# Reshaping a minibinder against manganese superoxide dismutase

Our target is a mitochondrial manganese superoxide dismutase from Ecdysozoa, an enzyme that turns superoxide into oxygen and hydrogen peroxide. The site is mostly helical, mixing aromatic and aliphatic side chains with histidines and charged residues.

Here is the target: MFVARKISPNCKPGVRGKHTLPKLPYDYAALEPIICREIMELHHQKHHQTYVNNLNAAEEQLEEAKSKSDTTKLIQLAPALRFNGGGHINHTIFWQNLSPNKTQPSDDLKKAIESQWKSLEEFKKELTTLTVAVQGSGWGWLGFNKKSGKLQLAALPNQDPLEASTGLIPLFGIDVWEHAYYLQYKNVRPSYVEAIWDIANWDDISCRFQEAKKLGC

And here is our starting minibinder, 67 residues long: QKELTEEHYEELAKLVKDLGGYPHVFKERVEKAKAEGADLREMIRDMFSRFLPLSPQQIEEILDEVF

Predicted structure:
């Protein structure tokens, strides 16, 4: 009881607000055996929904603080906005970045990857290594640098959103919070990250690449 | 320093379940930490930061209430 009073109202699934939980583009079991149904159900229905609820609450408090010119409260809200906003952004991308259907990178994306990493396999190896090495909770990312016109890899802690943190446009993110894999892979993060490539949605990644190039040089 | 009361233990297990964690994993880790004499507050902080959609500030608020 008293613990719940200290927590923002994150248990109100489907509450109408500024942000809502996006629908998954596939059934909860569709990514088996790479990611089991129970992980997908909890990850989407509980974790992502909680980020949404807390983001909405933080944005409501932000509007109130702005109306009162309460600069101290605006600053105090920044961590909650970053954490819950990042959680919402990252997981929205994550669901779309995965597919039960086999996909291949577009010719443009494949050429860009091969120009920077010599092969698709060396690219996968480098991102896998970077992602597995994340200390604690975080994400491994493939991003697009709109200033240089090049692809880049980045590891970010917690729920830090890639674009707001680095300027990189997110193309593909691998969630390595333990909630993403522990029920099925336990402490063997490398097995999870190696397996996730089999369900990477290269159609989505390629589309994000094309859109990102329109913003860049 | 403060021991985890049975009431707080069950409230934490409920919170873990409500936020999409695994209460059985939580209980296993608590019992292991108790048996090993490990810092229970630190173990829970670490576990919550790896599993639950709680910010570091929210985690500290919970731990302050419980310990």
């Amino acid at each position: 009881m008293f613990v719940a009073r200290k927590i923002s109202p994150n248990c109100k699934p489907g509450v109408r607000g500024k942000h809502t939980l996006p629908k998954l583009p596939y059934d909860y079991a569709a990514l088996e055996p790479i990611i089991c149904r129970e992980i997908m159900e909890l990850h989407h229905q509980k974790h992502h929904q909680t980020y949404v609820n807390n983001l909405n609450a933080a944005e409501e408090q932000l509007e109130e603080a702005k109306s009162k010119s309460d600069t101290t409260k605006l600053i105090q809200l920044a961590p909650a906005l970053r954490f819950n906003g990042g959680g919402h952004i990252n997981h929205t991308i994550f669901w779309q970045n995965l597919s039960p259907n086999k996909t291949q990178p577009s010719d443009d994306l494949k050429k860009a990857i091969e120009s920077q990493w010599k092969s698709l396999e060396e690219f996968k190896k480098e991102l896998t290594t970077l992602t597995v090495a994340v200390q604690g909770s975080g994400w491994g990312w493939l991003g697009f640098n709109k200033k240089s016109g090049k692809l880049q890899l980045a590891a970010l802690p917690n729920q830090d959103p890639l674009e707001a943190s680095t300027g990189l446009i997110p193309l593909f993110g691998i969630d390595v919070w333990e909630h993403a894999y522990y029920l099925q892979y336990k402490n063997v993060r490398p097995s999870y990250v190696e397996a996730i490539w089999d369900i990477a949605n290269w159609d989505d990644i390629s589309c994000r690449f094309q859109e990102a190039k329109k913003l860049g040089c | 320093q403060k021991e985890l009361t049975e009431e707080h233990y069950e409230e934490l297990a409920k919170l873990v379940k409500d936020l999409g964690g695994y209460p059985h994993v939580f209980k296993e880790r608590v019992e292991k930490a108790k048996a090993e004499g490990a810092d229970l507050r630190e173990m829970i902080r670490d576990m919550f930061s790896r599993f639950l959609p709680l910010s570091p500030q929210q985690i500290e608020e919970i731990l302050d209430e419980v310990f």

Every structure and every effect on binding here comes from computation, with no laboratory measurement behind it.

At the outset, binder residues Ser49, Arg50 and Phe51 make backbone hydrogen bonds to the site, flanked by contacts from Gly20, Tyr22, Val25, Arg29, Pro53 and Ser55. The binder's first and fourth helices meet the target's N-terminal segment. Each candidate mutates the best design so far, which we call the template.

## Glu11Met and Phe51Tyr

With Glu11Met and Phe51Tyr, the binder is predicted to rank far below the template. Before the change, binder Glu11 in helix 1 contacts target Met1 and Phe2, while binder Phe51 in helix 3 rests against target Glu178 and Tyr182. The candidate cannot be placed reliably. Tyrosine's hydroxyl might be hard to accommodate, but this pair cannot tell us which mutation is responsible.

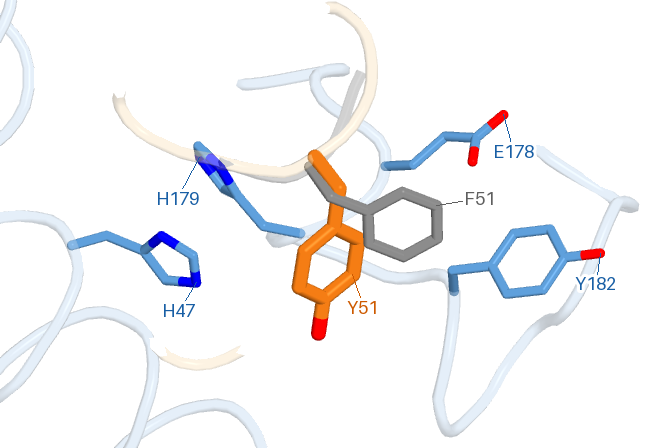
Phe51Tyr, with the old side chain gray and the new one orange, appears beside target His47, Glu178, His179 and Tyr182 in blue. Only one of the repeated predictions is pictured each time, with dashes for its possible hydrogen bonds; a bond that most other predictions lack is treated as absent in the text.

## Glu11Trp and Leu19Val

Our entry for Glu11Trp with Leu19Val reads as a large predicted regression from the template. Binder Leu19, also in helix 1, only grazes target Lys46, His47 and Thr50. Valine is shorter and less comfortable in a helix, which could disturb the local backbone. With no trustworthy docked structure and both positions changed, that remains a guess.

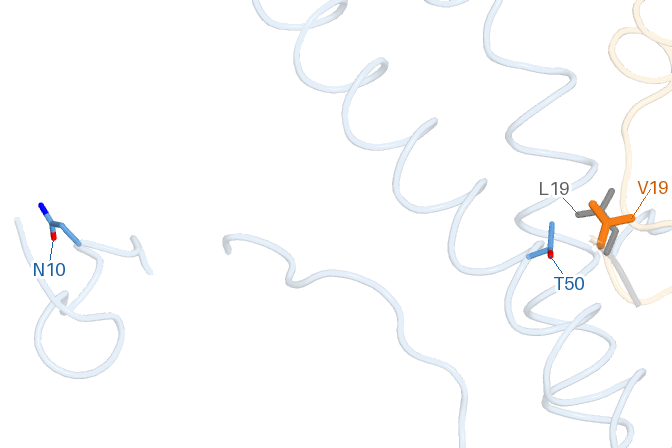
Leu19Val is shown with target Asn10 and Thr50.

## Phe51Trp and Leu52Phe

For the Phe51Trp and Leu52Phe candidate, the modelled strength of binding shrinks sharply. In the template, Phe51 hydrogen-bonds through its backbone to target His47 and His179, and the binder's loop residue Leu52 brushes target His47 and Trp177. Both side chains grow, and no dependable binding mode emerges. Crowding at either position is plausible.

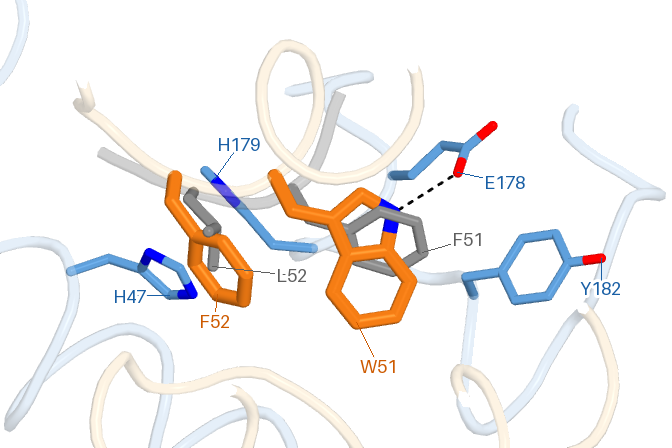
Phe51Trp and Leu52Phe are shown with target His47, Glu178, His179 and Tyr182.

## His8Phe and Pro53Thr

Engineered into the template, His8Phe and Pro53Thr greatly loosen predicted binding. Binder His8 originally leans on target Phe2, and binder Pro53 nestles against target His47, Thr50 and Tyr51. The candidate's placement is uncertain. Threonine gives up a ring that both stiffens the loop and supplies nonpolar surface, a possible cause that we cannot separate from His8Phe.

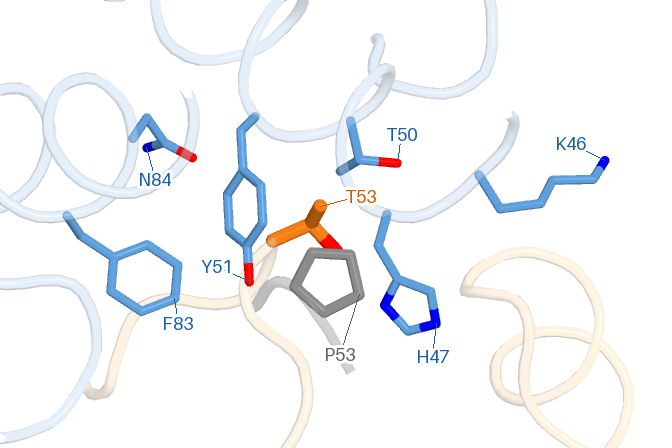
Pro53Thr, overlaid on the template's pose, is shown with target Lys46, His47, Thr50, Tyr51, Phe83 and Asn84.

## Leu52Arg

Candidate Leu52Arg behaves, in the prediction, as a severely compromised binder. Although binder Leu52 makes only glancing contact, this mutation alone leaves no convincing complex. Perhaps a long, charged side chain cannot stay solvated near target His47 and Trp177, or leucine helps shape the binder's loop.

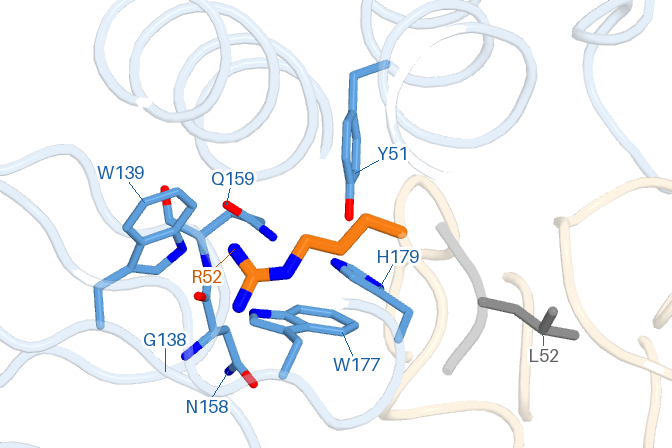
Leu52Arg, overlaid on the template's pose, is shown with target residues including Tyr51, Trp139, Asn158, Trp177 and His179.

## Glu61Leu

Now, when it comes to Glu61Leu, computed binding gets worse. Binder Glu61 in helix 4 has no lasting target partner, and leucine just reaches target Lys6. The contacts do not explain the loss, though trading a charge for a possibly exposed greasy side chain could contribute.

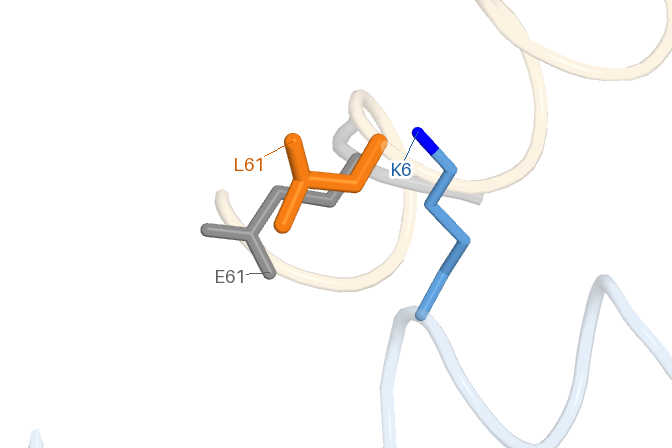
Glu61Leu is shown with target Lys6.

## Glu11Lys and Arg29Asn

With Glu11Lys and Arg29Asn, the binder is expected to rank below the template. Binder Arg29 in helix 2 forms a salt bridge to target Glu178 and a hydrogen bond to target Tyr182. The shorter, neutral asparagine makes neither, and binder Lys11 lets go of the target's N-terminus. Elsewhere, binder Tyr22 leaves target Leu42, and binder Arg50 loses its backbone bond to target His179. Either mutation could contribute.

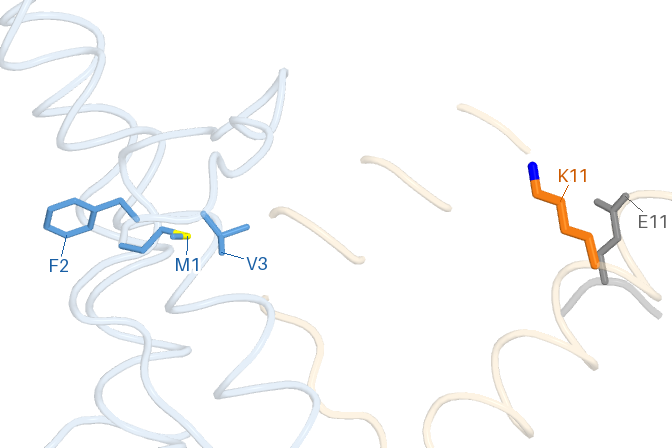
Glu11Lys is shown with target Met1, Phe2 and Val3.

## Glu11Met

The entry for Glu11Met alone shows essentially no predicted change, so the starting design remains our template. Methionine gives up the contacts with target Met1 and Phe2, and binder Arg50 again loses its bond to target His179, apparently at little cost. Looking back, this points to Phe51Tyr in the first candidate. It also casts suspicion on Arg29Asn, although lysine at binder position 11 need not act like methionine.

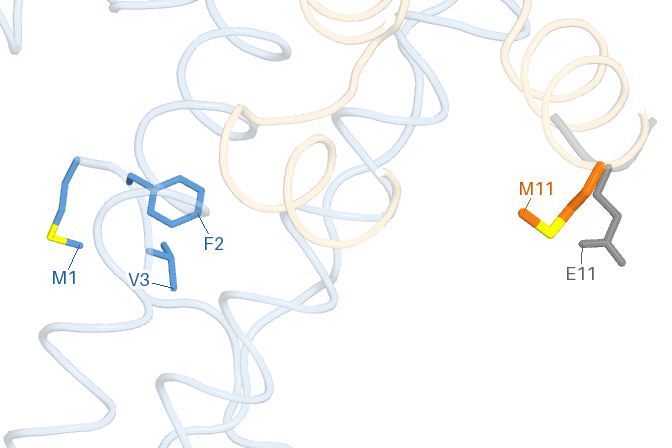
Glu11Met is shown with target Met1, Phe2 and Val3.

## Arg50Gly

For the Arg50Gly candidate, the predicted strength of binding grows, and it becomes the template. Binder Arg50 in helix 3 lies against target Glu178 and forms a salt bridge with it. Glycine surrenders both interactions but keeps the backbone-to-backbone hydrogen bonds with target Glu178 and His179. We can infer that the backbone matters most here, and that it may settle more easily without a side chain.

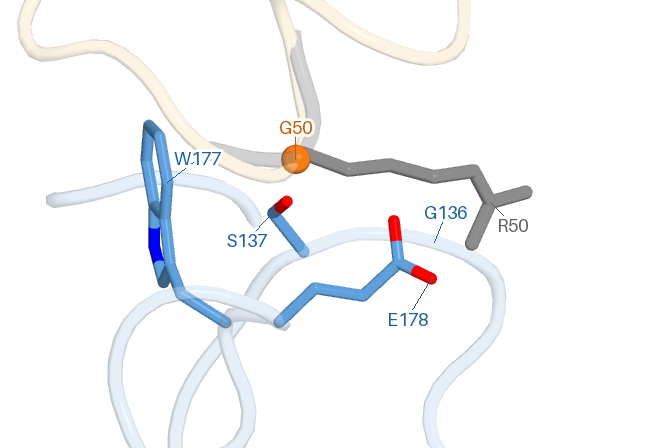
Arg50Gly is shown with target Gly136, Ser137, Trp177 and Glu178.

## Gly50Leu

Built into this new template, Gly50Leu loosens modelled binding, so glycine stays. Leucine keeps the backbone bonds and adds packing against target Gly136 and Glu178, while binder Glu11 and Glu65 slip off target Met1 and Phe2, respectively. Arginine and leucine both touch more of the target here than glycine and both fare worse, suggesting that bulk costs more than it returns.

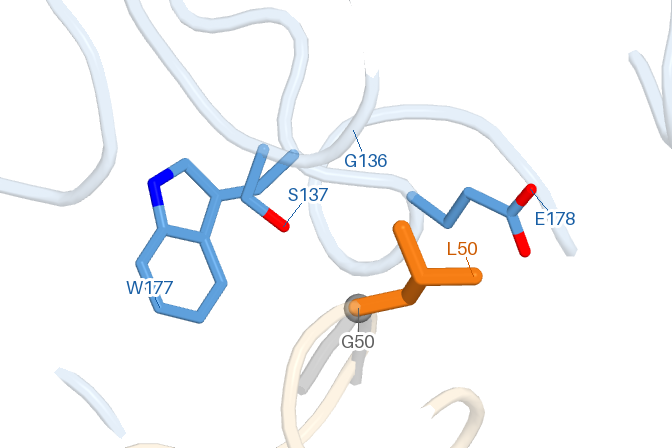
Gly50Leu is shown with target Gly136, Ser137, Trp177 and Glu178.

## Glu11Trp

Candidate Glu11Trp is predicted to behave much like the template, and it is not carried forward. Packing at this position simply moves from target Met1 to target Ala4. Such tolerance makes Leu19Val the likelier cause of the second candidate's drop, although the template has since changed.

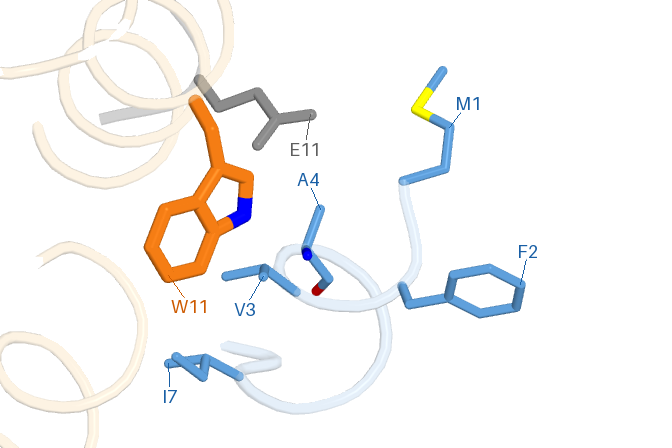
Glu11Trp is shown with target Met1, Phe2, Val3, Ala4 and Ile7.

## Phe51Gly

When it comes to Phe51Gly, predicted binding gets much worse. The ring that lies against target Glu178 and Tyr182 is gone, and the binder finds no well-defined position. Glycine could in principle keep the backbone bond to target His179, so the ring itself probably anchors this stretch.

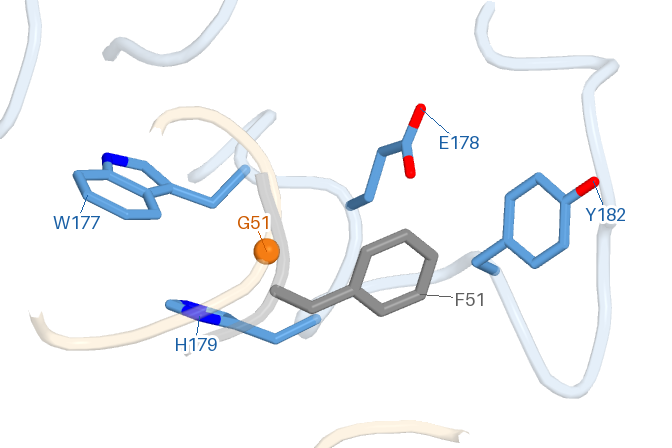
Phe51Gly is shown with target Trp177, Glu178, His179 and Tyr182.

## Val25Ile

With Val25Ile, the binder is predicted to rank above the template, and we carry the mutation forward. Both side chains reach from helix 2 to target Tyr182. Isoleucine keeps valine's branching and adds a carbon, which may give a snugger fit against the same aromatic ring.

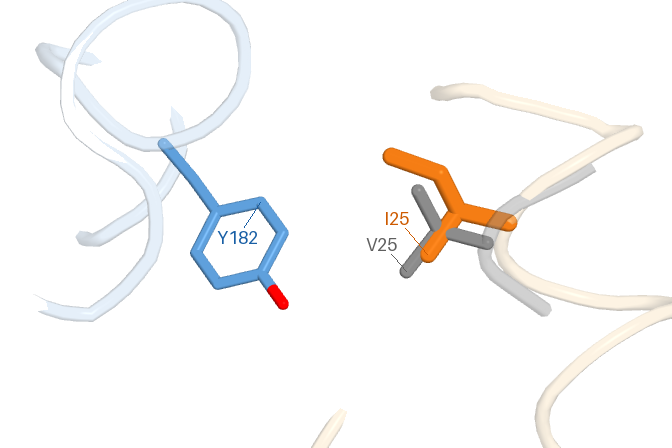
Val25Ile is shown with target Tyr182.

## Leu40Gln and Met47Phe

Leu40Gln with Met47Phe enters as a computed improvement and becomes the template. Neither of these helix 3 positions touches the target consistently, before or after, so the contacts offer no explanation. The binder's own packing or surface may benefit, but we cannot credit either mutation separately.

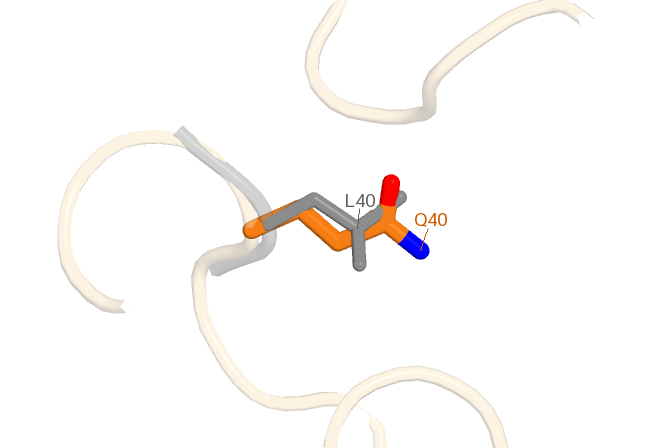
Leu40Gln is shown, with no target residue near enough to draw.

## Gly20Asp

For the Gly20Asp candidate, the expected strength of binding shrinks steeply, and the template stands. The binder's loop residue Gly20 hydrogen-bonds through its backbone to target His47, whereas aspartate rests on target Lys46. Binder Pro53 also loses its packing against target His47. New contacts, from binder Arg29 to target Tyr182 and binder Pro56 to target Asn158, do not compensate. The loop may need a backbone shape that glycine adopts more readily.

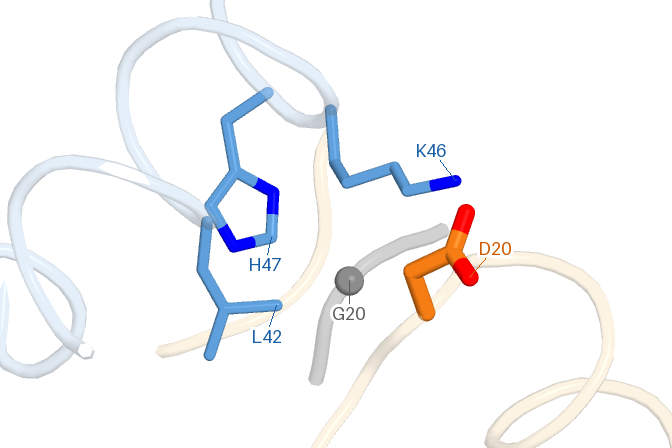
Gly20Asp is shown with target Leu42, Lys46 and His47.

## Val25Ile, Leu40Gln, Met47Phe and Arg50Gly together

The best design carries these four mutations. It is predicted to bind far better than the start, with a confidently modelled interface.

Here is its sequence: QKELTEEHYEELAKLVKDLGGYPHIFKERVEKAKAEGADQREMIRDFFSGFLPLSPQQIEEILDEVF

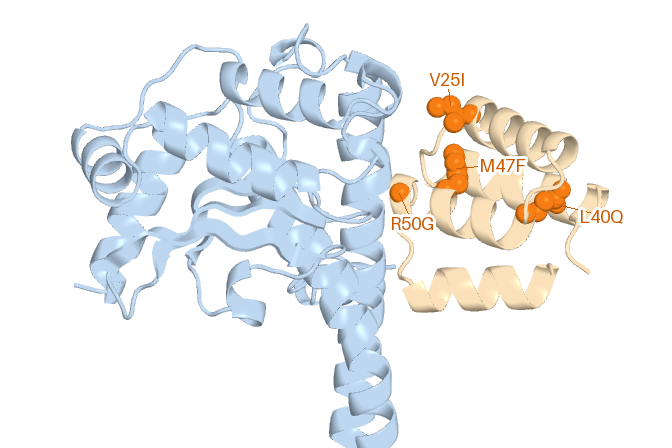
The whole final complex shows the target in pale blue and the binder in pale orange, with the side chains changed from the start as orange spheres.

So what does this target want? The predictions favor a binder whose backbone does much of the hydrogen bonding: Leu19 and Gly20 to target His47, Ser49 to target Ser137, Gly50 to target Glu178 and His179, and Phe51 to target His47 and His179. Among the residues tried in the binder, they prefer glycine at 20 and 50, phenylalanine at 51, leucine at 52 and isoleucine at 25, and probably leucine at 19 and a long, positive arginine at 29. Binder Tyr22, Pro53 and Ser55 complete the packing, though none is tested alone.

The predictions discourage bulk at binder position 50, aspartate at 20, arginine at 52, leucine at 61, and removing or probably enlarging the ring at 51. They show little to gain at binder position 11, and the final design has no steady contact with the target's N-terminal segment.